# Nanobody substitutions against an ArnR1-like winged helix protein

The target is an ArnR1-like winged helix-turn-helix domain-containing protein from Aquificales.

Target sequence: MEKVDKQINALILKFLDKMGNEGLTIAFIEGLLYDWHLFPDRHHLMNVNIRYLVNKHYIEPKSNHPILDDAMKFRITPKGKALLKKEFIDANIDLEI

Starting nanobody, numbered sequentially along the chain: QVQLQESGGGLVQPGGSLTLSCAASGYTSSIIIMGWFRQAPGKENEGVAAIILEFGTTTYADSVKGRFTISRDNAKDTVYLRMNSLKPEDTAIYYCASKVLDSSGFRFSDYWGQGTQVTVSS

A model of the two together, with the target as the first chain:
Amino acid sequence: MEKVDKQINALILKFLDKMGNEGLTIAFIEGLLYDWHLFPDRHHLMNVNIRYLVNKHYIEPKSNHPILDDAMKFRITPKGKALLKKEFIDANIDLEI
Amino acid sequence: QVQLQESGGGLVQPGGSLTLSCAASGYTSSIIIMGWFRQAPGKENEGVAAIILEFGTTTYADSVKGRFTISRDNAKDTVYLRMNSLKPEDTAIYYCASKVLDSSGFRFSDYWGQGTQVTVSS
Repeated sequence: MEKVDKQINALILKFLDKMGNEGLTIAFIEGLLYDWHLFPDRHHLMNVNIRYLVNKHYIEPKSNHPILDDAMKFRITPKGKALLKKEFIDANIDLEI
Repeated sequence: QVQLQESGGGLVQPGGSLTLSCAASGYTSSIIIMGWFRQAPGKENEGVAAIILEFGTTTYADSVKGRFTISRDNAKDTVYLRMNSLKPEDTAIYYCASKVLDSSGFRFSDYWGQGTQVTVSS
């Protein structure tokens, strides 16, 4: 995983932690990161960042929606919060941002 | 509901330095990102630098990397753009901008300052 993706993973977790149980949509997170070209080589989060975070159980969808789309909200899990507290390490999450 | 005031622009010689500042007022606790854009005559508005206030994460346009530094104050309502090794190509109006989370928590509003002129000339 590229360094920029490890940083984006951490930012997604930090934003979702700030939002609590309200969660955020992928479109909202993309608007934060790409509208001002903060990560100019990235246009979509689904293939690398969201898939990784969901597969590791750091984030989960708020509803049992069968299709991932721009309206689906995600929230951070207790495991994701434990990672942010540095209770364990994931080499694909760069918390030093 | 957010107001931005730039300062620090002026005339400087090539190779010189300037520091711009942008003070935010109003509902500053809802500001997520602050940044600098610039527009030279006859050119499109371009992003220069941005910072995520809560985390301190920064990004820069390739044309200014290594020469410009964005930073924030401890209160996270003022940002600075330290511009070193200035070139004539950096001549532009520099605008401060803020991305603000609205009361719904689902939308952003962008707020802009009036701009400050930076002129790099012999």

All structures and effects here are computed predictions, and real binding may differ.

## A97L/F108G

In the binder's CDR3, A97 lies against target W36, and F108 against target F28 and L32. Replacing them with leucine and glycine is predicted to weaken binding. The candidate has no reliable pose, so contacts cannot explain the result. The starting nanobody remains the working design.

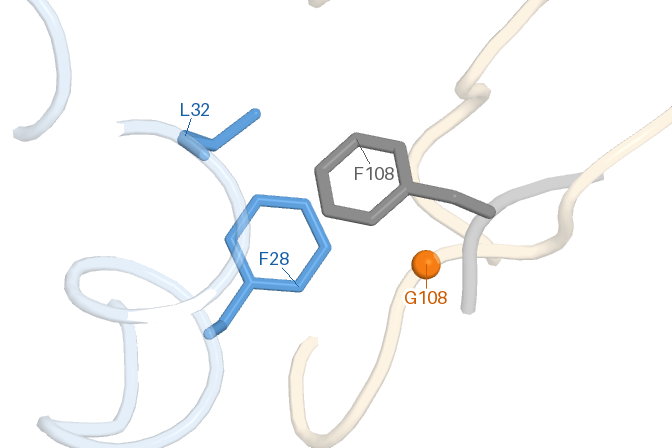
F108G near target F28 and L32, with the old side chain gray, the new one orange and target residues blue. Throughout, dashed lines are the polar contacts of just the one model drawn; the text counts only contacts that most of the models share.

## E54W/F108G

The same removal of the F108 ring now accompanies tryptophan in place of CDR2's E54, which only grazes target K18. The predicted effect is strongly positive, and this becomes the working design. W54 rests against target F15, K18 and M19, while G108 hardly reaches target F28, which binder I32 now contacts. The indole probably covers nonpolar surface that glutamate suits poorly, although neither substitution is tested alone.

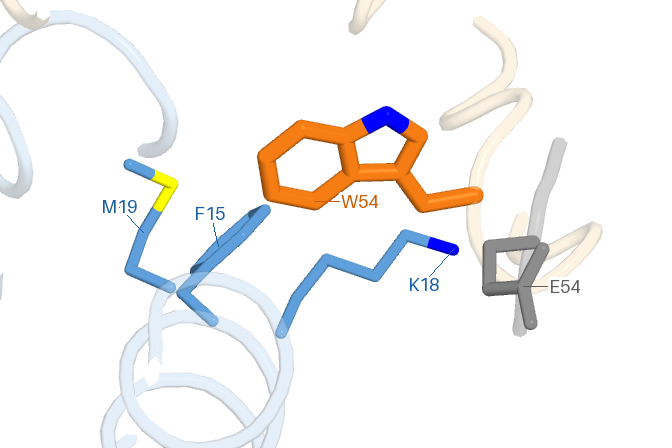
E54W with target F15, K18 and M19.

## I33F

Phenylalanine replaces I33, a CDR1 residue that contacts target L32 and W36. Binding is predicted to weaken sharply. F33 keeps both partners, but neighboring I32 loses target F28. The larger ring may fit only by displacing the loop, and isoleucine stays.

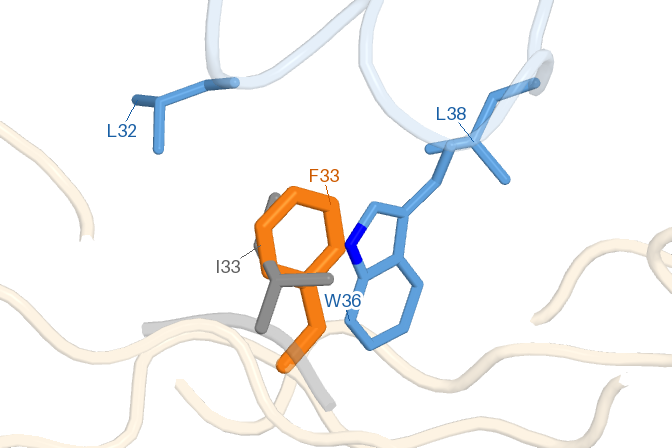
I33F with target L32, W36 and L38.

## M34V/K99V

Two binder residues become valine: M34, which brushes target W36, and CDR3's K99, which contacts target G31 and L32 and forms a salt bridge with D35. The predicted effect is negative, so neither is kept. V34 still brushes target W36, V99 leans on it, and binder R107 gains target F28. Losing the salt bridge is a plausible cost, even though binder D110 no longer sits near the like-charged target D35.

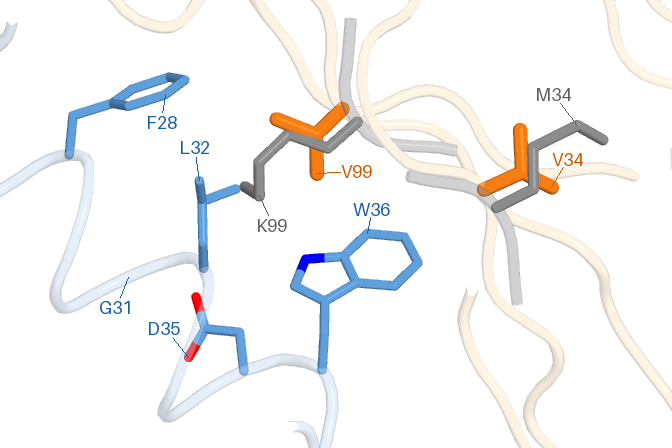
K99V and M34V with target F28, G31, L32, D35 and W36.

## I33M/F55L

Methionine replaces I33 beside target L32 and W36, and leucine replaces CDR2's F55 beside target K14 and F15. The pair is predicted to weaken binding greatly and is dropped. Both new residues keep those partners, but binder W54 loses target F15. Side-chain shape may matter here beyond simple hydrophobicity.

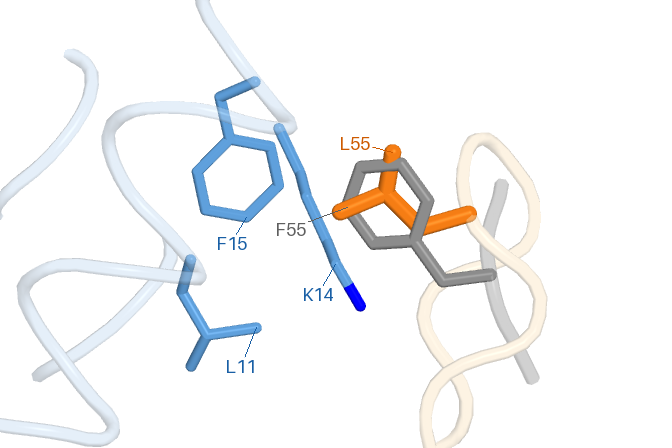
F55L with target L11, K14 and F15.

## G35R/I52R

Arginines replace binder G35, which scarcely meets target W36, and I52, which lies on target F15. The predicted effect is strongly negative, leaving the working design unchanged. No dependable pose emerges. Long, charged side chains are probably hard to accommodate beside these aromatic residues, though either substitution could be responsible.

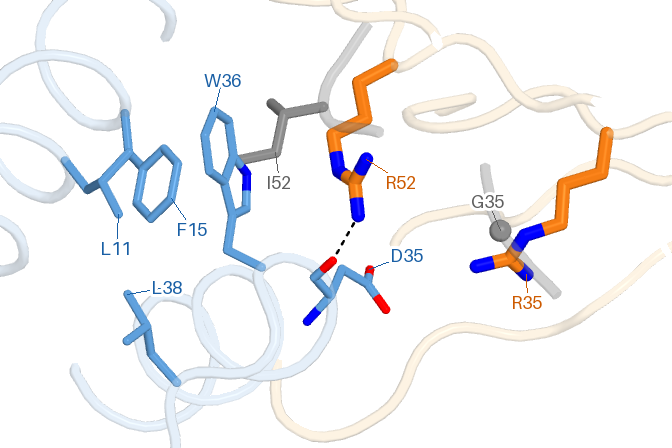
I52R and G35R with target L11, F15, D35, W36 and L38.

## F55Y/F106L

This candidate adds a hydroxyl to F55, against target K14 and F15, and puts leucine at CDR3's F106, against target M19 and E22. It is predicted to weaken binding substantially and is set aside. The binder cannot be placed with confidence, so a cost for burying the hydroxyl or losing the F106 ring remains conjecture.

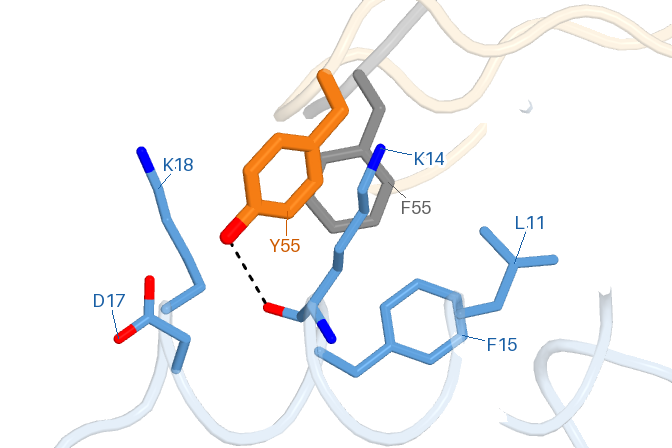
F55Y with target L11, K14, F15, D17 and K18.

## A50M

A50 in CDR2, whose methyl group touches target W36, becomes methionine. This is predicted to strengthen binding, and it joins the working design. M50 retains target W36 and extends to L38 and F39. Its flexible, nonpolar chain likely fills space along this target loop that alanine leaves empty.

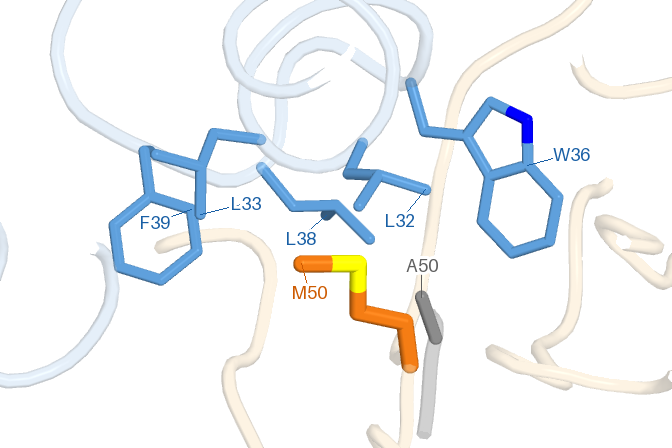
A50M with target L32, L33, W36, L38 and F39.

## F55L/G105A

Leucine replaces F55 at target K14 and F15, while alanine replaces CDR3's G105, which skims target L24, F28 and K73. The predicted effect is strongly negative, and both are discarded. L55 keeps only target K14, and A105 grazes F28. Binder M50, W54 and K99 also lose packing against target F39, M19 and D35, respectively, suggesting a looser fit across the interface.

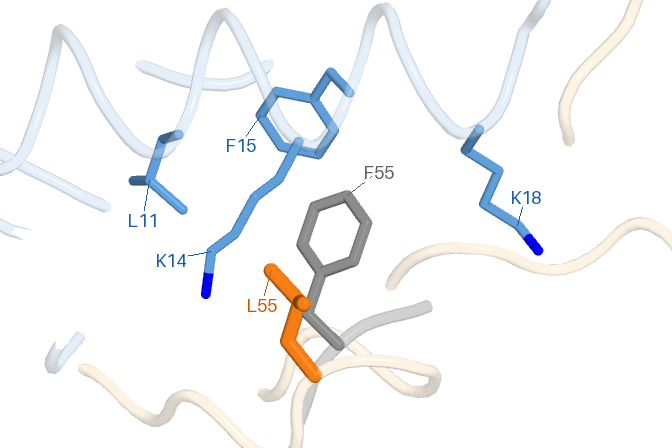
F55L with target L11, K14, F15 and K18.

## F55M/G105D

The same binder positions, F55 on target K14 and F15 and G105 near L24, F28 and K73, now take methionine and aspartate. Much weaker binding is predicted, so the working design stands. The pose shifts: M55 meets target L11, K14 and I97, and D105 finds no stable partner. Binder I52 gains target L38, and binder T59 hydrogen-bonds to the target H37 backbone. These gains apparently fail to offset the lost contacts, including binder I32 with target L32, and M50 with target L38 and F39.

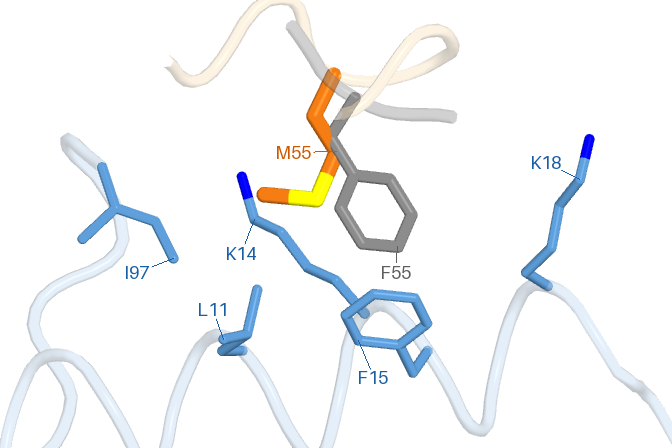
F55M with target L11, K14, F15, K18 and I97.

## G35P

Binder G35, in marginal contact with target W36, becomes proline. The predicted effect is negative, and glycine is retained. Binder P35 and D110 both settle against target W36, but M50 loses target L38 and K99 loses its packing with target D35. Proline restricts the backbone and removes an amide hydrogen, which may disturb the strand supporting this surface.

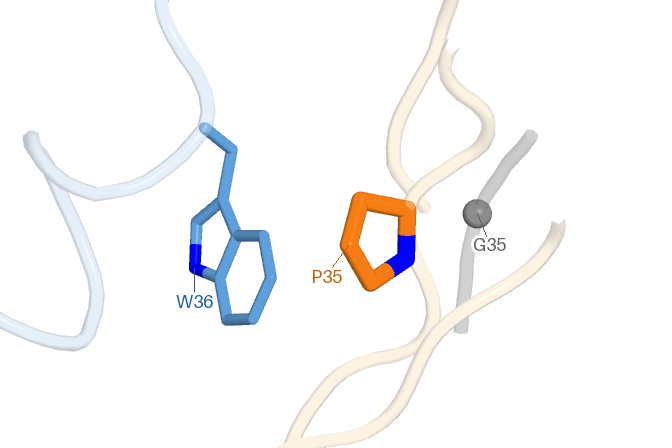
G35P with target W36.

## T57I

Isoleucine replaces CDR2's T57, which lightly touches target L11 and I97. The substitution is predicted to weaken binding markedly and is not kept. I57 makes closer contact with target I97 and reaches K14, so the contacts do not explain the loss. This site may prefer a smaller or more polar residue.

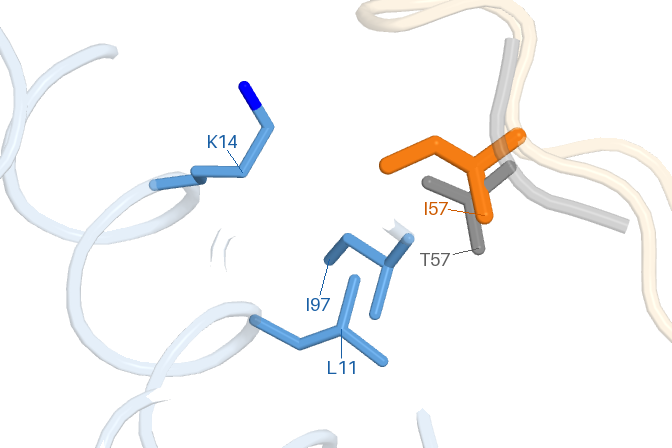
T57I with target L11, K14 and I97.

## I32G/I33G

Both CDR1 isoleucines become glycine: I32 contacts target F28 and L32, and I33 contacts target L32 and W36. The predicted effect is strongly negative, so the isoleucines stay. There is no trustworthy pose to inspect, but the change probably strips away nonpolar contact while making the loop more flexible.

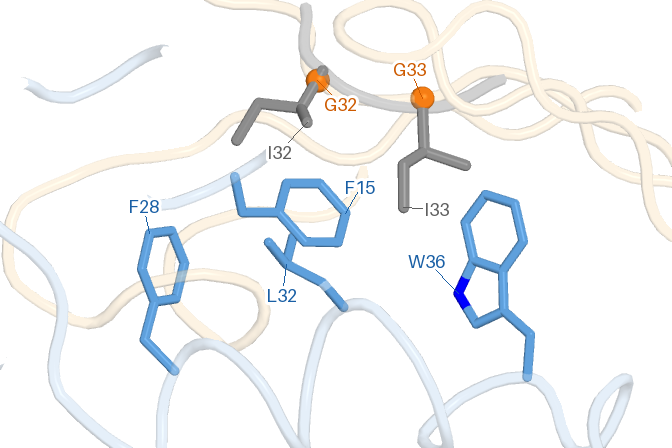
I32G and I33G laid onto the earlier design's pose, with target F15, F28, L32 and W36.

## M34F/G105S

Phenylalanine replaces binder M34, at the fringe of target W36, and serine replaces G105, at the fringe of target L24, F28 and K73. Together they are predicted to weaken binding greatly, and neither carries forward. F34 only grazes target W36, and S105 target F28. New hydrogen bonds join binder K99 to the target G31 backbone and binder D110 to target W36, while packing is lost between K99 and target D35 and between L101 and target M19. These mixed changes give no clear cause.

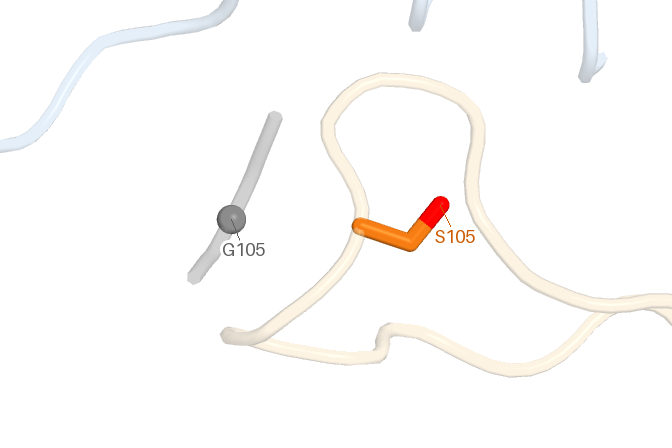
G105S, with the old binder laid onto the new pose and no target residue close enough to draw.

## T59F/A97L

CDR2's T59, against target L38 and F39, becomes phenylalanine, and A97, against target W36, becomes leucine. The predicted effect is positive, and both enter the working design. F59 spans target L11 and F39, and L97 stays on target W36. Binder I52 gains target L11, and T57 closes on target I97. Fuller hydrophobic packing is the likely benefit, though the credit cannot be divided between the substitutions.

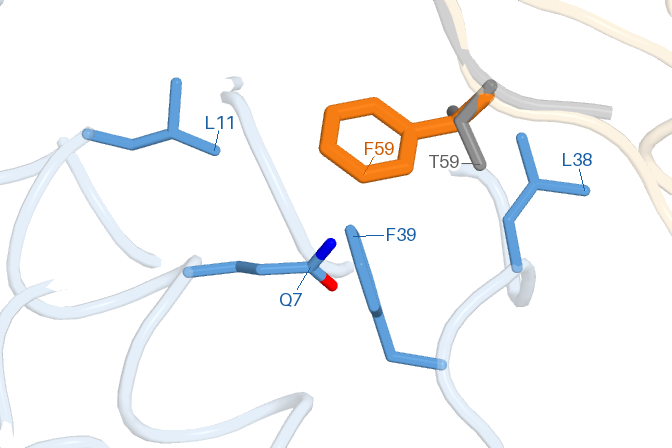
T59F with target Q7, L11, L38 and F39.

## I33P/F106L

Proline replaces I33 at target L32 and W36, and leucine replaces F106, which now rests on target T25. Binding is predicted to weaken steeply, and the candidate is dropped. P33 keeps its partners, L106 merely skims target T25, F28 and K73, and binder M50 loses target L38 and F39. A constrained CDR1 backbone, a missing CDR3 ring or both may unseat the binder.

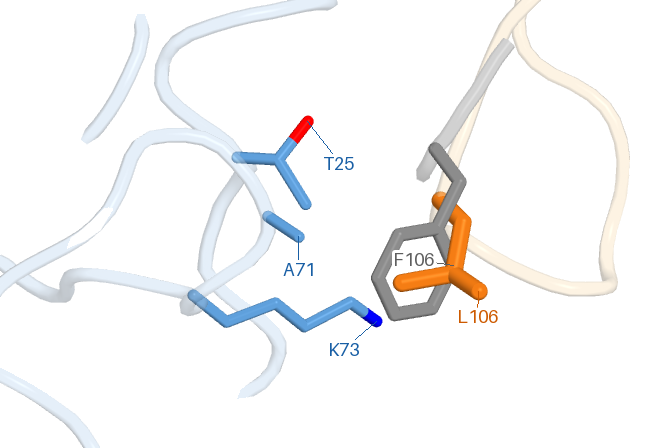
F106L with target T25, A71 and K73.

## I32L/I33F

Binder I32, on target F28 and L32, becomes leucine, while I33, on target L32 and W36, becomes phenylalanine. A large negative effect is predicted, and the working design is unchanged. F33 adds target F15 and L33, but the new leucine loses target F28. Binder M50, K99 and L101 lose target F39, G31 and M19, respectively. As with I33F alone, the ring seems to fit at its neighbors' expense.

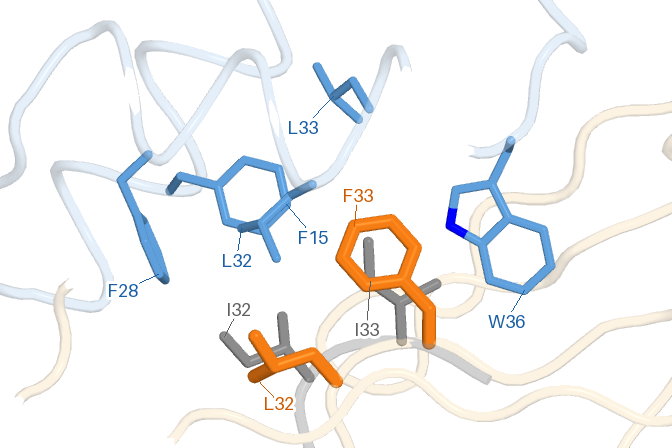
I33F and I32L with target F15, F28, L32, L33 and W36.

## L97F/D110N

In CDR3, phenylalanine replaces L97 against target W36, and asparagine replaces D110 near the like-charged target D35. The pair is predicted to weaken binding and is not adopted. N110 hydrogen-bonds to target D35, both new residues contact target W36, and binder G47 forms a backbone hydrogen bond with it. However, binder I33 and M50 lose that tryptophan. F97 may crowd them out, masking any benefit from removing the charge repulsion.

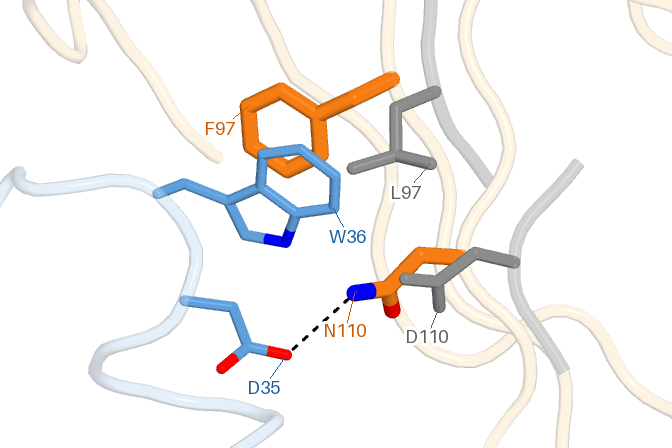
D110N and L97F with target D35 and W36.

## The resulting design

The best design is A50M/E54W/T59F/A97L/F108G. Its interface is confidently modelled, and together the substitutions are predicted to strengthen binding greatly over the start.

Final sequence: QVQLQESGGGLVQPGGSLTLSCAASGYTSSIIIMGWFRQAPGKENEGVAMIILWFGTTFYADSVKGRFTISRDNAKDTVYLRMNSLKPEDTAIYYCLSKVLDSSGFRGSDYWGQGTQVTVSS

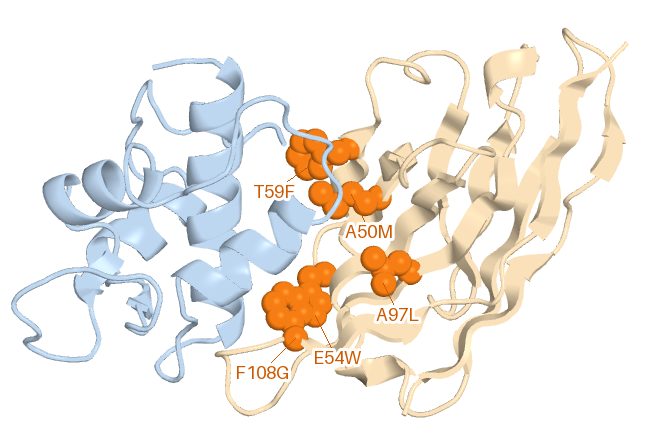
The final complex, with the target pale blue, the binder pale orange and side chains that differ from the start as orange spheres.

## What this target wants from a binder

The predictions favor broad, closely fitted hydrophobic contact. Target W36 is surrounded by binder I33, F37, M50, L97 and K99, with methionine at 50 also reaching target L38 and F39. The target helix bearing L11, K14, F15 and K18 favors aromatic residues at binder positions 54, 55 and 59, supported by I52. Binder I32 and L101 cover target F28, and K99 supplies a positive charge for target D35.

The predictions also favor keeping isoleucine at binder positions 32 and 33, phenylalanine at 55 and 106, methionine at 34 and glycine at 35 and 105. Every candidate altering these fares worse, although most carry two substitutions. The clearest changes to avoid are I33F, T57I and G35P, each unfavorable alone. Paired results also caution against arginine in the hydrophobic patch and against losing the K99 salt bridge. Added bulk is not enough by itself: it looks most useful where it reaches uncovered nonpolar surface and leaves neighboring contacts intact.